# Antibody Fv design against a PIN domain-containing protein

The target was a PIN domain-containing protein from Actinomycetota.

Target sequence: MRVMIDTNVLLSSIIFRSSSTVSVIRASTQGPHELLLSTFVIEEARAVVARKWPKRREALEQYLLQLSFETIVTPLTPEPDLFDIRDPNDYPVLYSAIIGAADVFVTGDKDFVDVDVETPTIMTPSEFERFFSH

Starting Fv, with each chain numbered sequentially: VH: QVQLVQSGAELKKPGSSVKVSCKASGYTFTDSFMNWVKQAPGQGLEWIGRIDPFDGETHYNQDFKDKATLTVDKSTNTAYMELSSLRSEDTAVYYCARSYMKGLQDWGQGTLVTVSS VL: DIQMTQSPSTLSASVGDRVTITCKASENIFDNLSWYQQKPGKAPKLLIYGADDLHTGVPSRFSGSGSGTDFTLTISSLQPDDFATYYCGQENMYRATFGQGTKVEVK

Predicted complex (target, then binder):
């Protein structure tokens, strides 16, 4: 499966090593699965770490260098009417998931329950772990 | 030196709302998270939520999702927490607390909110 | 949600005693644990972050240990200033959770 994650899932794994987000990344980087990262997520992760955890900037770059993933370029001007979502900051990543033909989009954001898309399947880190660990 | 100065005590009637302020100084306001914590009389600490002042992103304790609303004003370096539909169990001291890298390292002095008829 | 369970709820101690407080997390939180001190009528103060790192200005008689799910705060020789309530806490990208507290009082 092709699995895309949002910024908070990535940072939760790197900064806090939260078990569900670590499991998502580990499972997604092992065959037959592929991890997808959008350019939006990569750039946002860098900006957030520079502001909130500046001592972890080098650790983030080393983590990204060691991580096996496919990069999906996020459009600079995404179609704003593709989805009915309340938070426009979540829109670039879901766009990237659709453009990158993701099968699954993993996010901790509860507001995605209102999004009506057939693909990707949207789930939390805990839901992903429950369905795809083992 | 980091300082978080909260607004003064509030006496409120059931069904009303209250907005507590937390003015920050001594650090770059947008580089840290601002957390809010409840302590009911004689009770422990209960995390309400936090806001990133950079972009306004919030995360809430599910128990407070329909009770508390967190906002910031970047021009005054002030965080706000609004409590709606006040009830007697909302009587507590409310703290703002800054987190930067690890832990809740700087705390406001607390704001007592009392809800009584 | 991650639950944090402290023990004991209350302990009585004398100046000079070695005091140990424990905190258990409901799941693996690695070293993402902080300890706080609170005196009556005052805001909490951060003592320890990252399970074992002393916050600036905290006396060296305070120490933290543990990882995973089991954590300990130790006061090597209790001082009069140390009678207070102590909380453990964890945080991640989505939430923070506190233990119930441990009151350290004069024997």
């Amino acid at each position: 499966m092709r699995v895309m994650i949002d910024t908070n899932v990535l940072l939760s794994s790197i900064i806090f090593r939260s078990s569900s987000t670590v499991s998502v990344i580990r499972a997604s980087t092992q065959g037959p699965h592929e991890l997808l990262l959008s350019t939006f997520v990569i750039e946002e992760a860098r900006a957030v770490v520079a502001r909130k955890w500046p001592k972890r900037r080098e650790a983030l770059e080393q983590y990204l260098l060691q991580l096996s993933f496919e990069t999906i370029v996020t459009p600079l001007t995404p179609e704003p009417d593709l989805f009915d979502i309340r938070d426009p900051n979540d829109y670039p990543v879901l766009y990237s998931a659709i453009i990158g033909a993701a099968d699954v989009f993993v996010t901790g954001d509860k507001d995605f329950v209102d999004v009506d898309v057939e693909t990707p399947t949207i789930m939390t880190p805990s839901e992903f772990e429950r369905f795809f660990s083992h | 030196q980091v300082q978080l100065v909260q607004s003064g005590a509030e006496l409120k009637k059931p069904g009303s709302s209250v907005k507590v302020s937390c003015k920050a100084s001594g650090y770059t306001f947008t580089d840290s998270f601002m957390n809010w914590v409840k302590q009911a009389p004689g009770q422990g600490l209960e995390w309400i939520g936090r806001i990133d002042p950079f972009d306004g992103e919030t995360h809430y304790n599910q128990d407070f999702k329909d009770k508390a609303t967190l906002t910031v004003d970047k021009s005054t370096n002030t965080a706000y927490m609004e409590l709606s539909s006040l009830r007697s169990e909302d009587t507590a001291v409310y703290y703002c607390a800054r987190s930067y890298m690890k832990g809740l390292q700087d705390w406001g002095q607390g704001t007592l909110v009392t809800v009584s008829s | 949600d991650i639950q944090m369970t402290q023990s004991p709820s209350t302990l009585s101690a004398s100046v000079g005693d070695r005091v140990t407080i424990t905190c258990k997390a409901s799941e693996n939180i690695f070293d993402n644990l902080s300890w706080y001190q609170q005196k009556p009528g005052k805001a909490p103060k951060l003592l320890i972050y990252g399970a074992d790192d002393l916050h600036t200005g905290v006396p060296s008689r305070f120490s933290g240990s543990g990882s995973g799910t089991d954590f300990t705060l130790t006061i090597s020789s209790l001082q009069p200033d140390d009678f207070a309530t102590y909380y453990c806490g964890q945080e991640n990208m989505y939430r923070a959770t506190f233990g119930q507290g441990t009151k350290v009082e004069v024997k």

All structures and binding outcomes here were predicted computationally, and none was measured in an assay.

## The heavy-chain loops and light-chain CDR-L3

Step 1 combined heavy-chain F54->Y and K102->M with light-chain N92->S. F54 had rested against target R51 and N92 against target F16, while K102 had no lasting contact. Predicted affinity improved over the start, and this design became the current lead.

Y54 stayed against target R51, M102 grazed target R56, and S92 grazed target F16 and S18. Heavy-chain D31 gained contact with target R51, while heavy-chain Y100 lost contact with target K52. These shifts did not clearly explain the gain or single out a substitution.

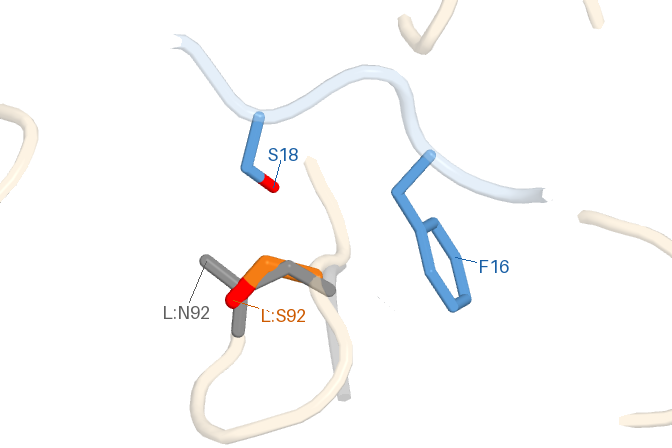
Light-chain N92->S beside target F16 and S18, with the old side chain gray, the new one orange and target residues blue. Each close-up shows one of several predicted models, with close polar atoms joined by dashes; the text counts only contacts that most of the models share.

Step 2 introduced heavy-chain D52->Q and Y54->W. D52 had formed a salt bridge with target K52, and Y54 had lain against target R51. The mutant's predicted binding was greatly diminished, and it could not be placed reliably on the target. Either the lost charge pair or the bulkier ring may have been responsible.

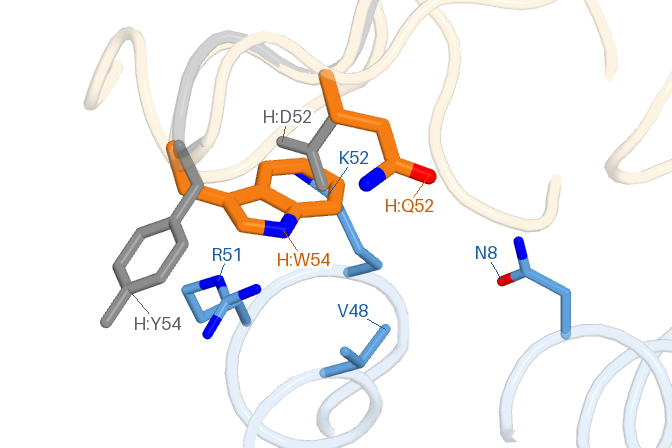
Heavy-chain Y54->W and D52->Q, overlaid on the earlier design's pose, near target N8, V48, R51 and K52.

Step 3 made light-chain M93->I and Y94->P. M93 had nestled among target N8, L11, S12, F16 and W53. Y94 had contacted target N8 and G108 and hydrogen-bonded to the backbone of target V9. The variant was predicted to hold the target far more loosely than the current lead did, and its pose was uncertain. Branched isoleucine may have fitted poorly where flexible methionine sat, and proline may have distorted the loop besides removing the tyrosine.

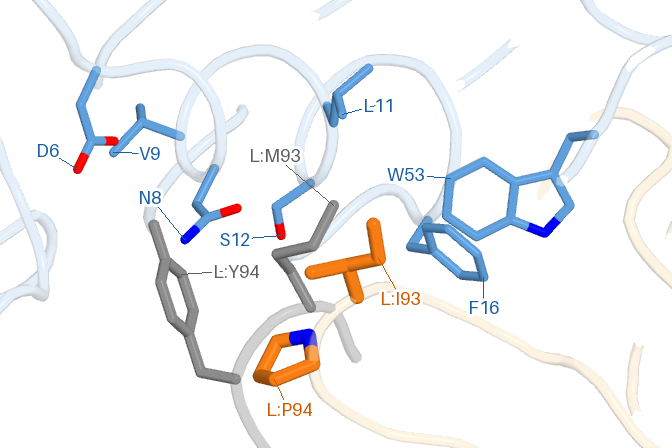
Light-chain M93->I and Y94->P among target N8, V9, L11, S12, F16 and W53.

Step 4 joined heavy-chain F33->W and Y100->L with light-chain S92->D. F33 had contacted target K52 and W53, Y100 had met target P54, and S92 had brushed target F16 and S18. Computed affinity declined steeply from the current lead. With no dependable pose, the loss could not be divided between the altered aromatic positions and the added charge.

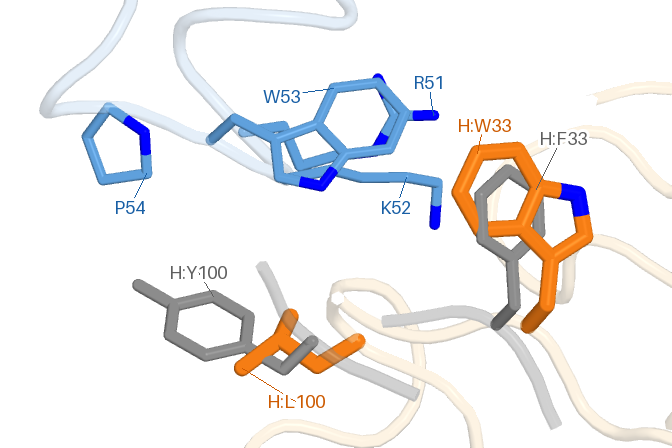
Heavy-chain Y100->L and F33->W beside target R51, K52, W53 and P54.

Step 5 made light-chain Y94->D alone, replacing the tyrosine that touched target N8, G108 and the V9 backbone. Modelled binding was greatly diminished. D94 made no persistent contact, although light-chain S92 settled against target F16. Aspartate was probably too short to stand in for the ring, and its charge may have been unwelcome near target D6.

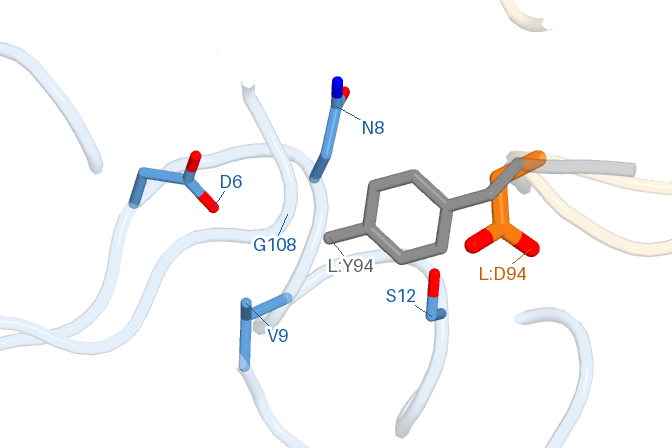
Light-chain Y94->D near target D6, N8, V9, S12 and G108.

Step 6 paired heavy-chain H59->Y with M101->A. H59 had skimmed target N8. M101 had made backbone hydrogen bonds to target K52 and W53 while lying against target W53, P54 and K55. The predicted hold on the target became far looser than the current lead's.

A101 kept both hydrogen bonds but lost the packing, and Y59 still only skimmed target N8. Light-chain Y94 lost its bond to target V9, and heavy-chain D55 no longer sat close to target E44. The missing methionine side chain was a plausible cause, though it was not tested alone.

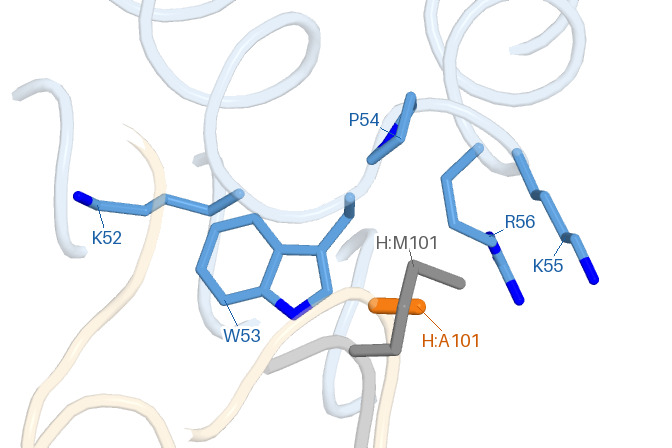
Heavy-chain M101->A beside target K52, W53, P54, K55 and R56.

## Heavy-chain CDR-H2 and its neighbors

Step 7 made heavy-chain E57->R and H59->Y. E57 had hydrogen-bonded to target N8 but sat near the like charge of target D109, and H59 had only light contact with target N8. Predicted affinity improved, and both substitutions entered the current lead.

R57 formed a salt bridge with target D109, while Y59 lay against target N8 and hydrogen-bonded to it. Turning repulsion into attraction probably helped, with tyrosine taking over the bond to the target's asparagine, but the two contributions were not separated.

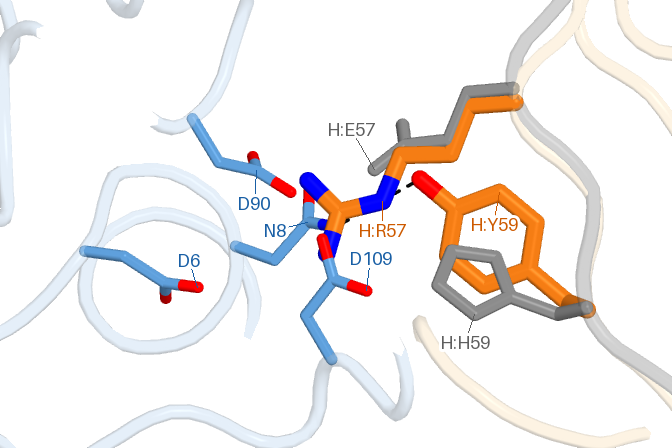
Heavy-chain E57->R and H59->Y near target D6, N8, D90 and D109.

Step 8 combined heavy-chain F33->L, R57->E and Y59->H. F33 had touched target K52 and W53, R57 had paired with target D109, and Y59 had bonded to target N8. The mutant's computed binding was greatly diminished.

L33 reached only target K52, E57 grazed target N8, and H59 had no stable contact. Among other shifts, heavy-chain M101 lost its packing against target W53, and heavy-chain T30 and D52 gained bonds to target R51. Undoing the previous step likely contributed, perhaps compounded by poorer coverage of target W53.

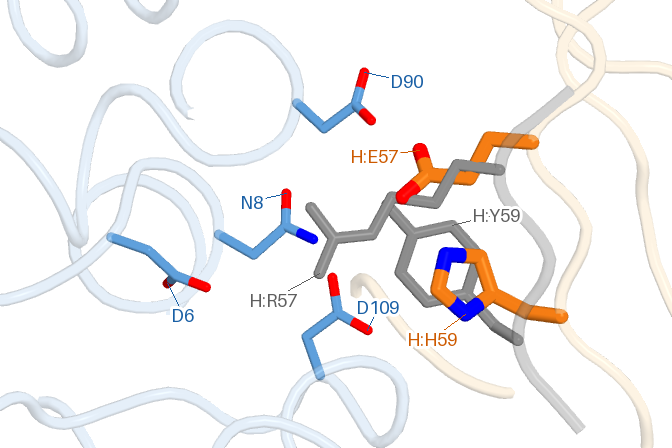
Heavy-chain R57->E and Y59->H near target D6, N8, D90 and D109.

Step 9 introduced heavy-chain S32->Q and R57->G. S32 had lightly touched target K52, and R57 had bridged to target D109. The Fv was expected to hold the target far more loosely than the current lead did, and no trustworthy pose emerged. Glycine could not supply the salt bridge, which may explain the drop, although the larger glutamine could also have interfered.

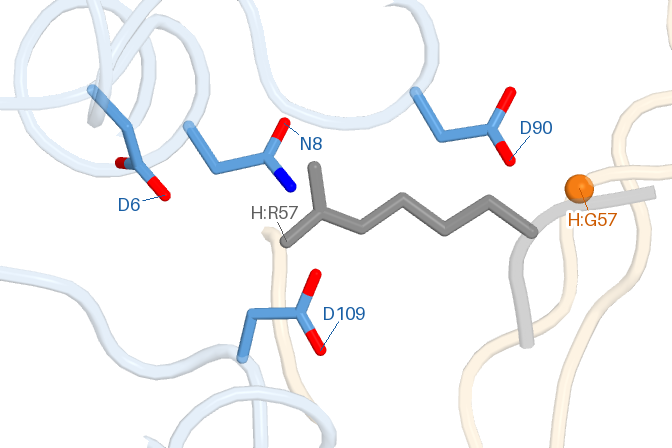
Heavy-chain R57->G near target D6, N8, D90 and D109.

Step 10 made heavy-chain Y54->R, replacing the ring that rested on target R51. Predicted affinity fell sharply from the current lead, and the binding geometry was unresolved. Repulsion from target R51 and K52 was a likely reason.

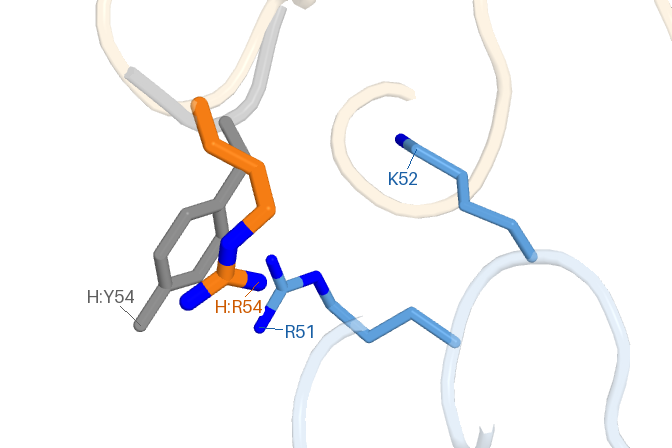
Heavy-chain Y54->R, overlaid on the earlier design's pose, beside target R51 and K52.

## The target stretch from R51 to K55

Step 11 made heavy-chain Y100->T in CDR-H3, where the tyrosine had leaned on target P54. Modelled binding was greatly diminished, with no reliable placement of the Fv. Aromatic rings stack well against proline, and threonine probably offered too little surface.

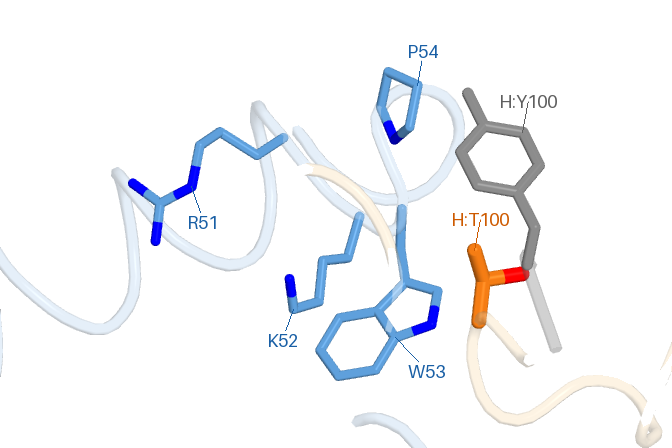
Heavy-chain Y100->T beside target R51, K52, W53 and P54.

Step 12 changed the same partner of target P54 through heavy-chain Y100->S. The predicted grip was again far looser than the current lead's. S100 made a backbone hydrogen bond to target W53, but heavy-chain M101 lost both of its backbone hydrogen bonds and its contact with target P54. This suggested that the tyrosine also held its neighbor in position.

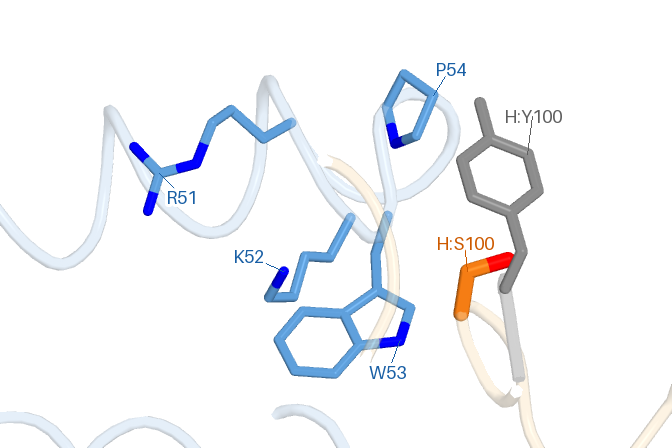
Heavy-chain Y100->S beside target R51, K52, W53 and P54.

Step 13 combined heavy-chain D31->E with light-chain E91->M and S92->M. D31 had lain against target R51 and E91 against target F16, while S92 had brushed target F16 and S18. Computed affinity declined steeply from the current lead. The pose was too uncertain for contacts to explain why.

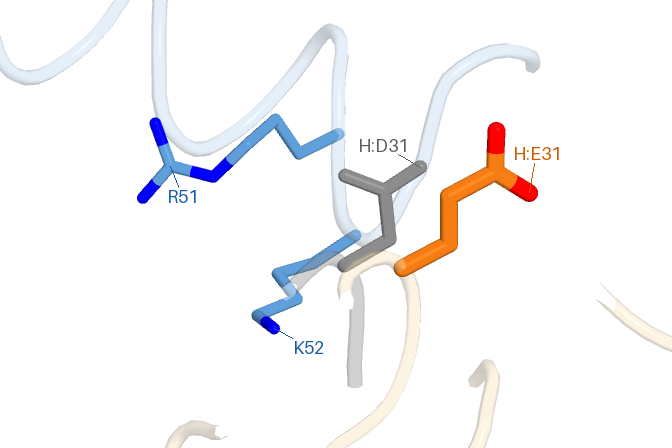
Heavy-chain D31->E beside target R51 and K52.

Step 14 made heavy-chain Y54->E and M101->D. Y54 had contacted target R51, and M101 had run along target K52 to K55. The mutant's predicted binding was diminished, though by less than in the preceding step.

E54 still lay against target R51. D101 kept the backbone hydrogen bonds and formed a salt bridge with target K55, but gave up packing against target W53 and P54. Heavy-chain R57 gained a bridge to target D90. The new charge pairs apparently did not make up for the lost nonpolar surface.

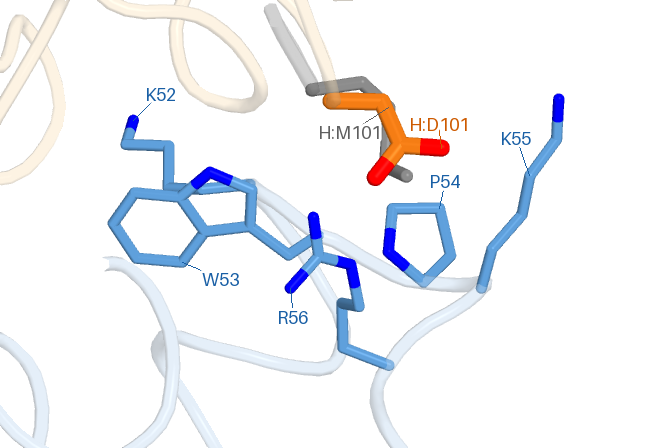
Heavy-chain M101->D beside target K52, W53, P54, K55 and R56.

Step 15 made heavy-chain D31->T in CDR-H1, where the aspartate had rested against target R51. The Fv was predicted to hold on far more loosely than the current lead did. T31 only grazed target R51 and K52. Heavy-chain R57 switched its salt bridge from target D109 to E44, and light-chain M93 lost contact with target S12. The acidic side chain may have helped align the whole Fv against this basic stretch.

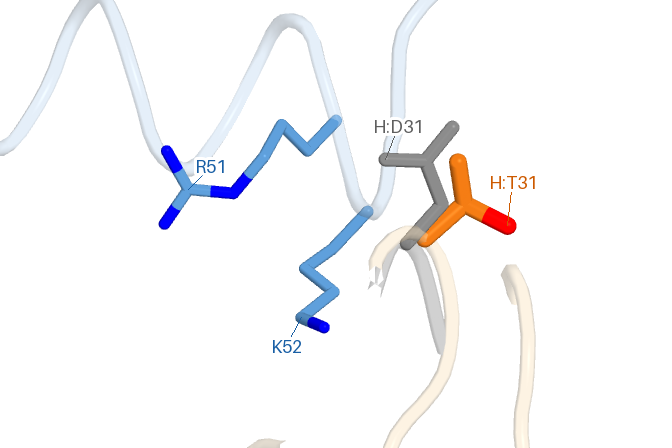
Heavy-chain D31->T beside target R51 and K52.

## Light-chain CDR-L1 and heavy-chain CDR-H1 and CDR-H2

Step 16 introduced light-chain F30->H, where phenylalanine had lain against target R17. Predicted affinity improved, and the variant became the current lead. H30 kept that contact and added a hydrogen bond to the backbone of target R17. Heavy-chain D52 gained packing against target K52, while light-chain E91 lost its packing against target F16. Histidine probably suited the site by offering both a flat ring and a hydrogen-bonding nitrogen.

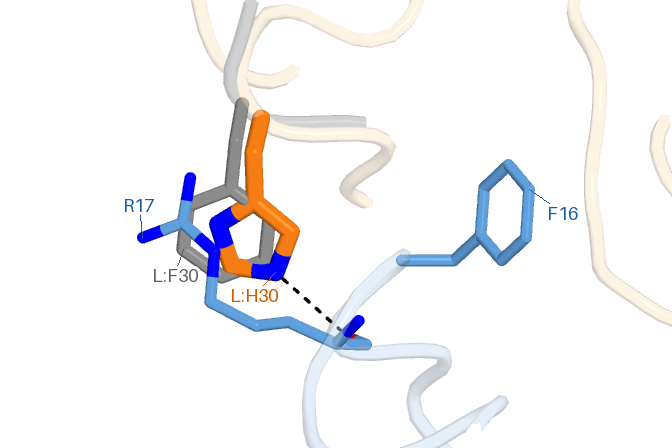
Light-chain F30->H beside target F16 and R17.

Step 17 combined heavy-chain F33->I, Y54->V and R57->M. F33 had contacted target K52 and W53, Y54 had met target R51, and R57 by then bridged both target D90 and D109. Modelled binding was greatly diminished, and no credible pose was found. Removing aromatic surface and positive charge together was the likely cause, with the share of each unknown.

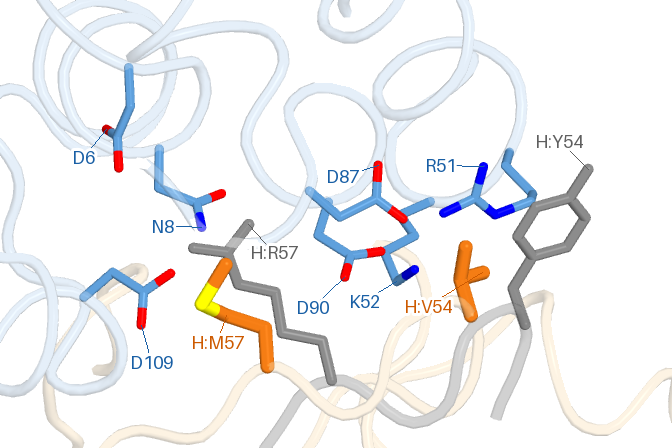
Heavy-chain R57->M and Y54->V near target N8, R51, K52, D87, D90 and D109.

## The whole interface

The best design came from step 16 and was predicted to bind far better than the start, with a confidently modelled interface. It carried heavy-chain F54->Y, E57->R, H59->Y and K102->M, plus light-chain F30->H and N92->S.

Final Fv: VH: QVQLVQSGAELKKPGSSVKVSCKASGYTFTDSFMNWVKQAPGQGLEWIGRIDPYDGRTYYNQDFKDKATLTVDKSTNTAYMELSSLRSEDTAVYYCARSYMMGLQDWGQGTLVTVSS VL: DIQMTQSPSTLSASVGDRVTITCKASENIHDNLSWYQQKPGKAPKLLIYGADDLHTGVPSRFSGSGSGTDFTLTISSLQPDDFATYYCGQESMYRATFGQGTKVEVK

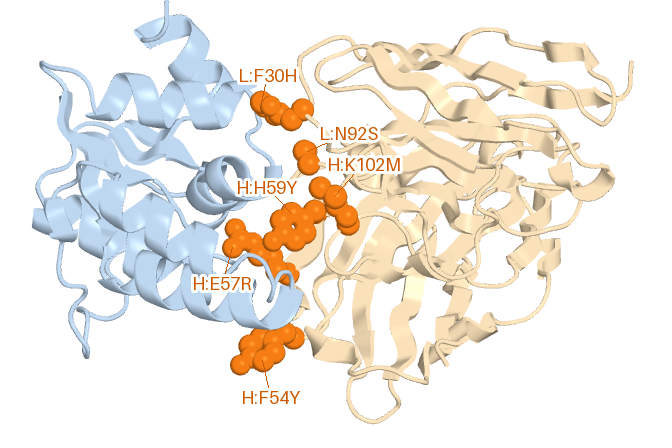
The final complex, with the target pale blue, the Fv pale orange and side chains that differ from the start as orange spheres.

Along target R51 to K55, the predictions favored aromatic rings at heavy-chain 33, 54 and 100, a long nonpolar side chain at heavy-chain 101, and aspartates at heavy-chain 31 and 52. Single substitutions supported this at 31, 54 and 100, while the rest relied on combined changes. Facing target D90, D109 and N8, the predictions favored positively charged heavy-chain R57 together with the hydrogen-bonding ring of heavy-chain Y59.

On the light chain, they favored keeping flexible M93 against target L11, F16 and W53, and aromatic Y94 against target N8 and G108. Light-chain 30 did best with a polar ring beside target R17. Light-chain D31 and N32 also bonded to target R17 and F16, respectively, but were never varied.

The predictions argued against shrinking heavy-chain Y100 or light-chain Y94, placing like charges opposite target R51 or D109, and trading nonpolar packing for extra salt bridges. Heavy-chain D55 remained near the like charge of target E44, and whether replacing it would help was left untested.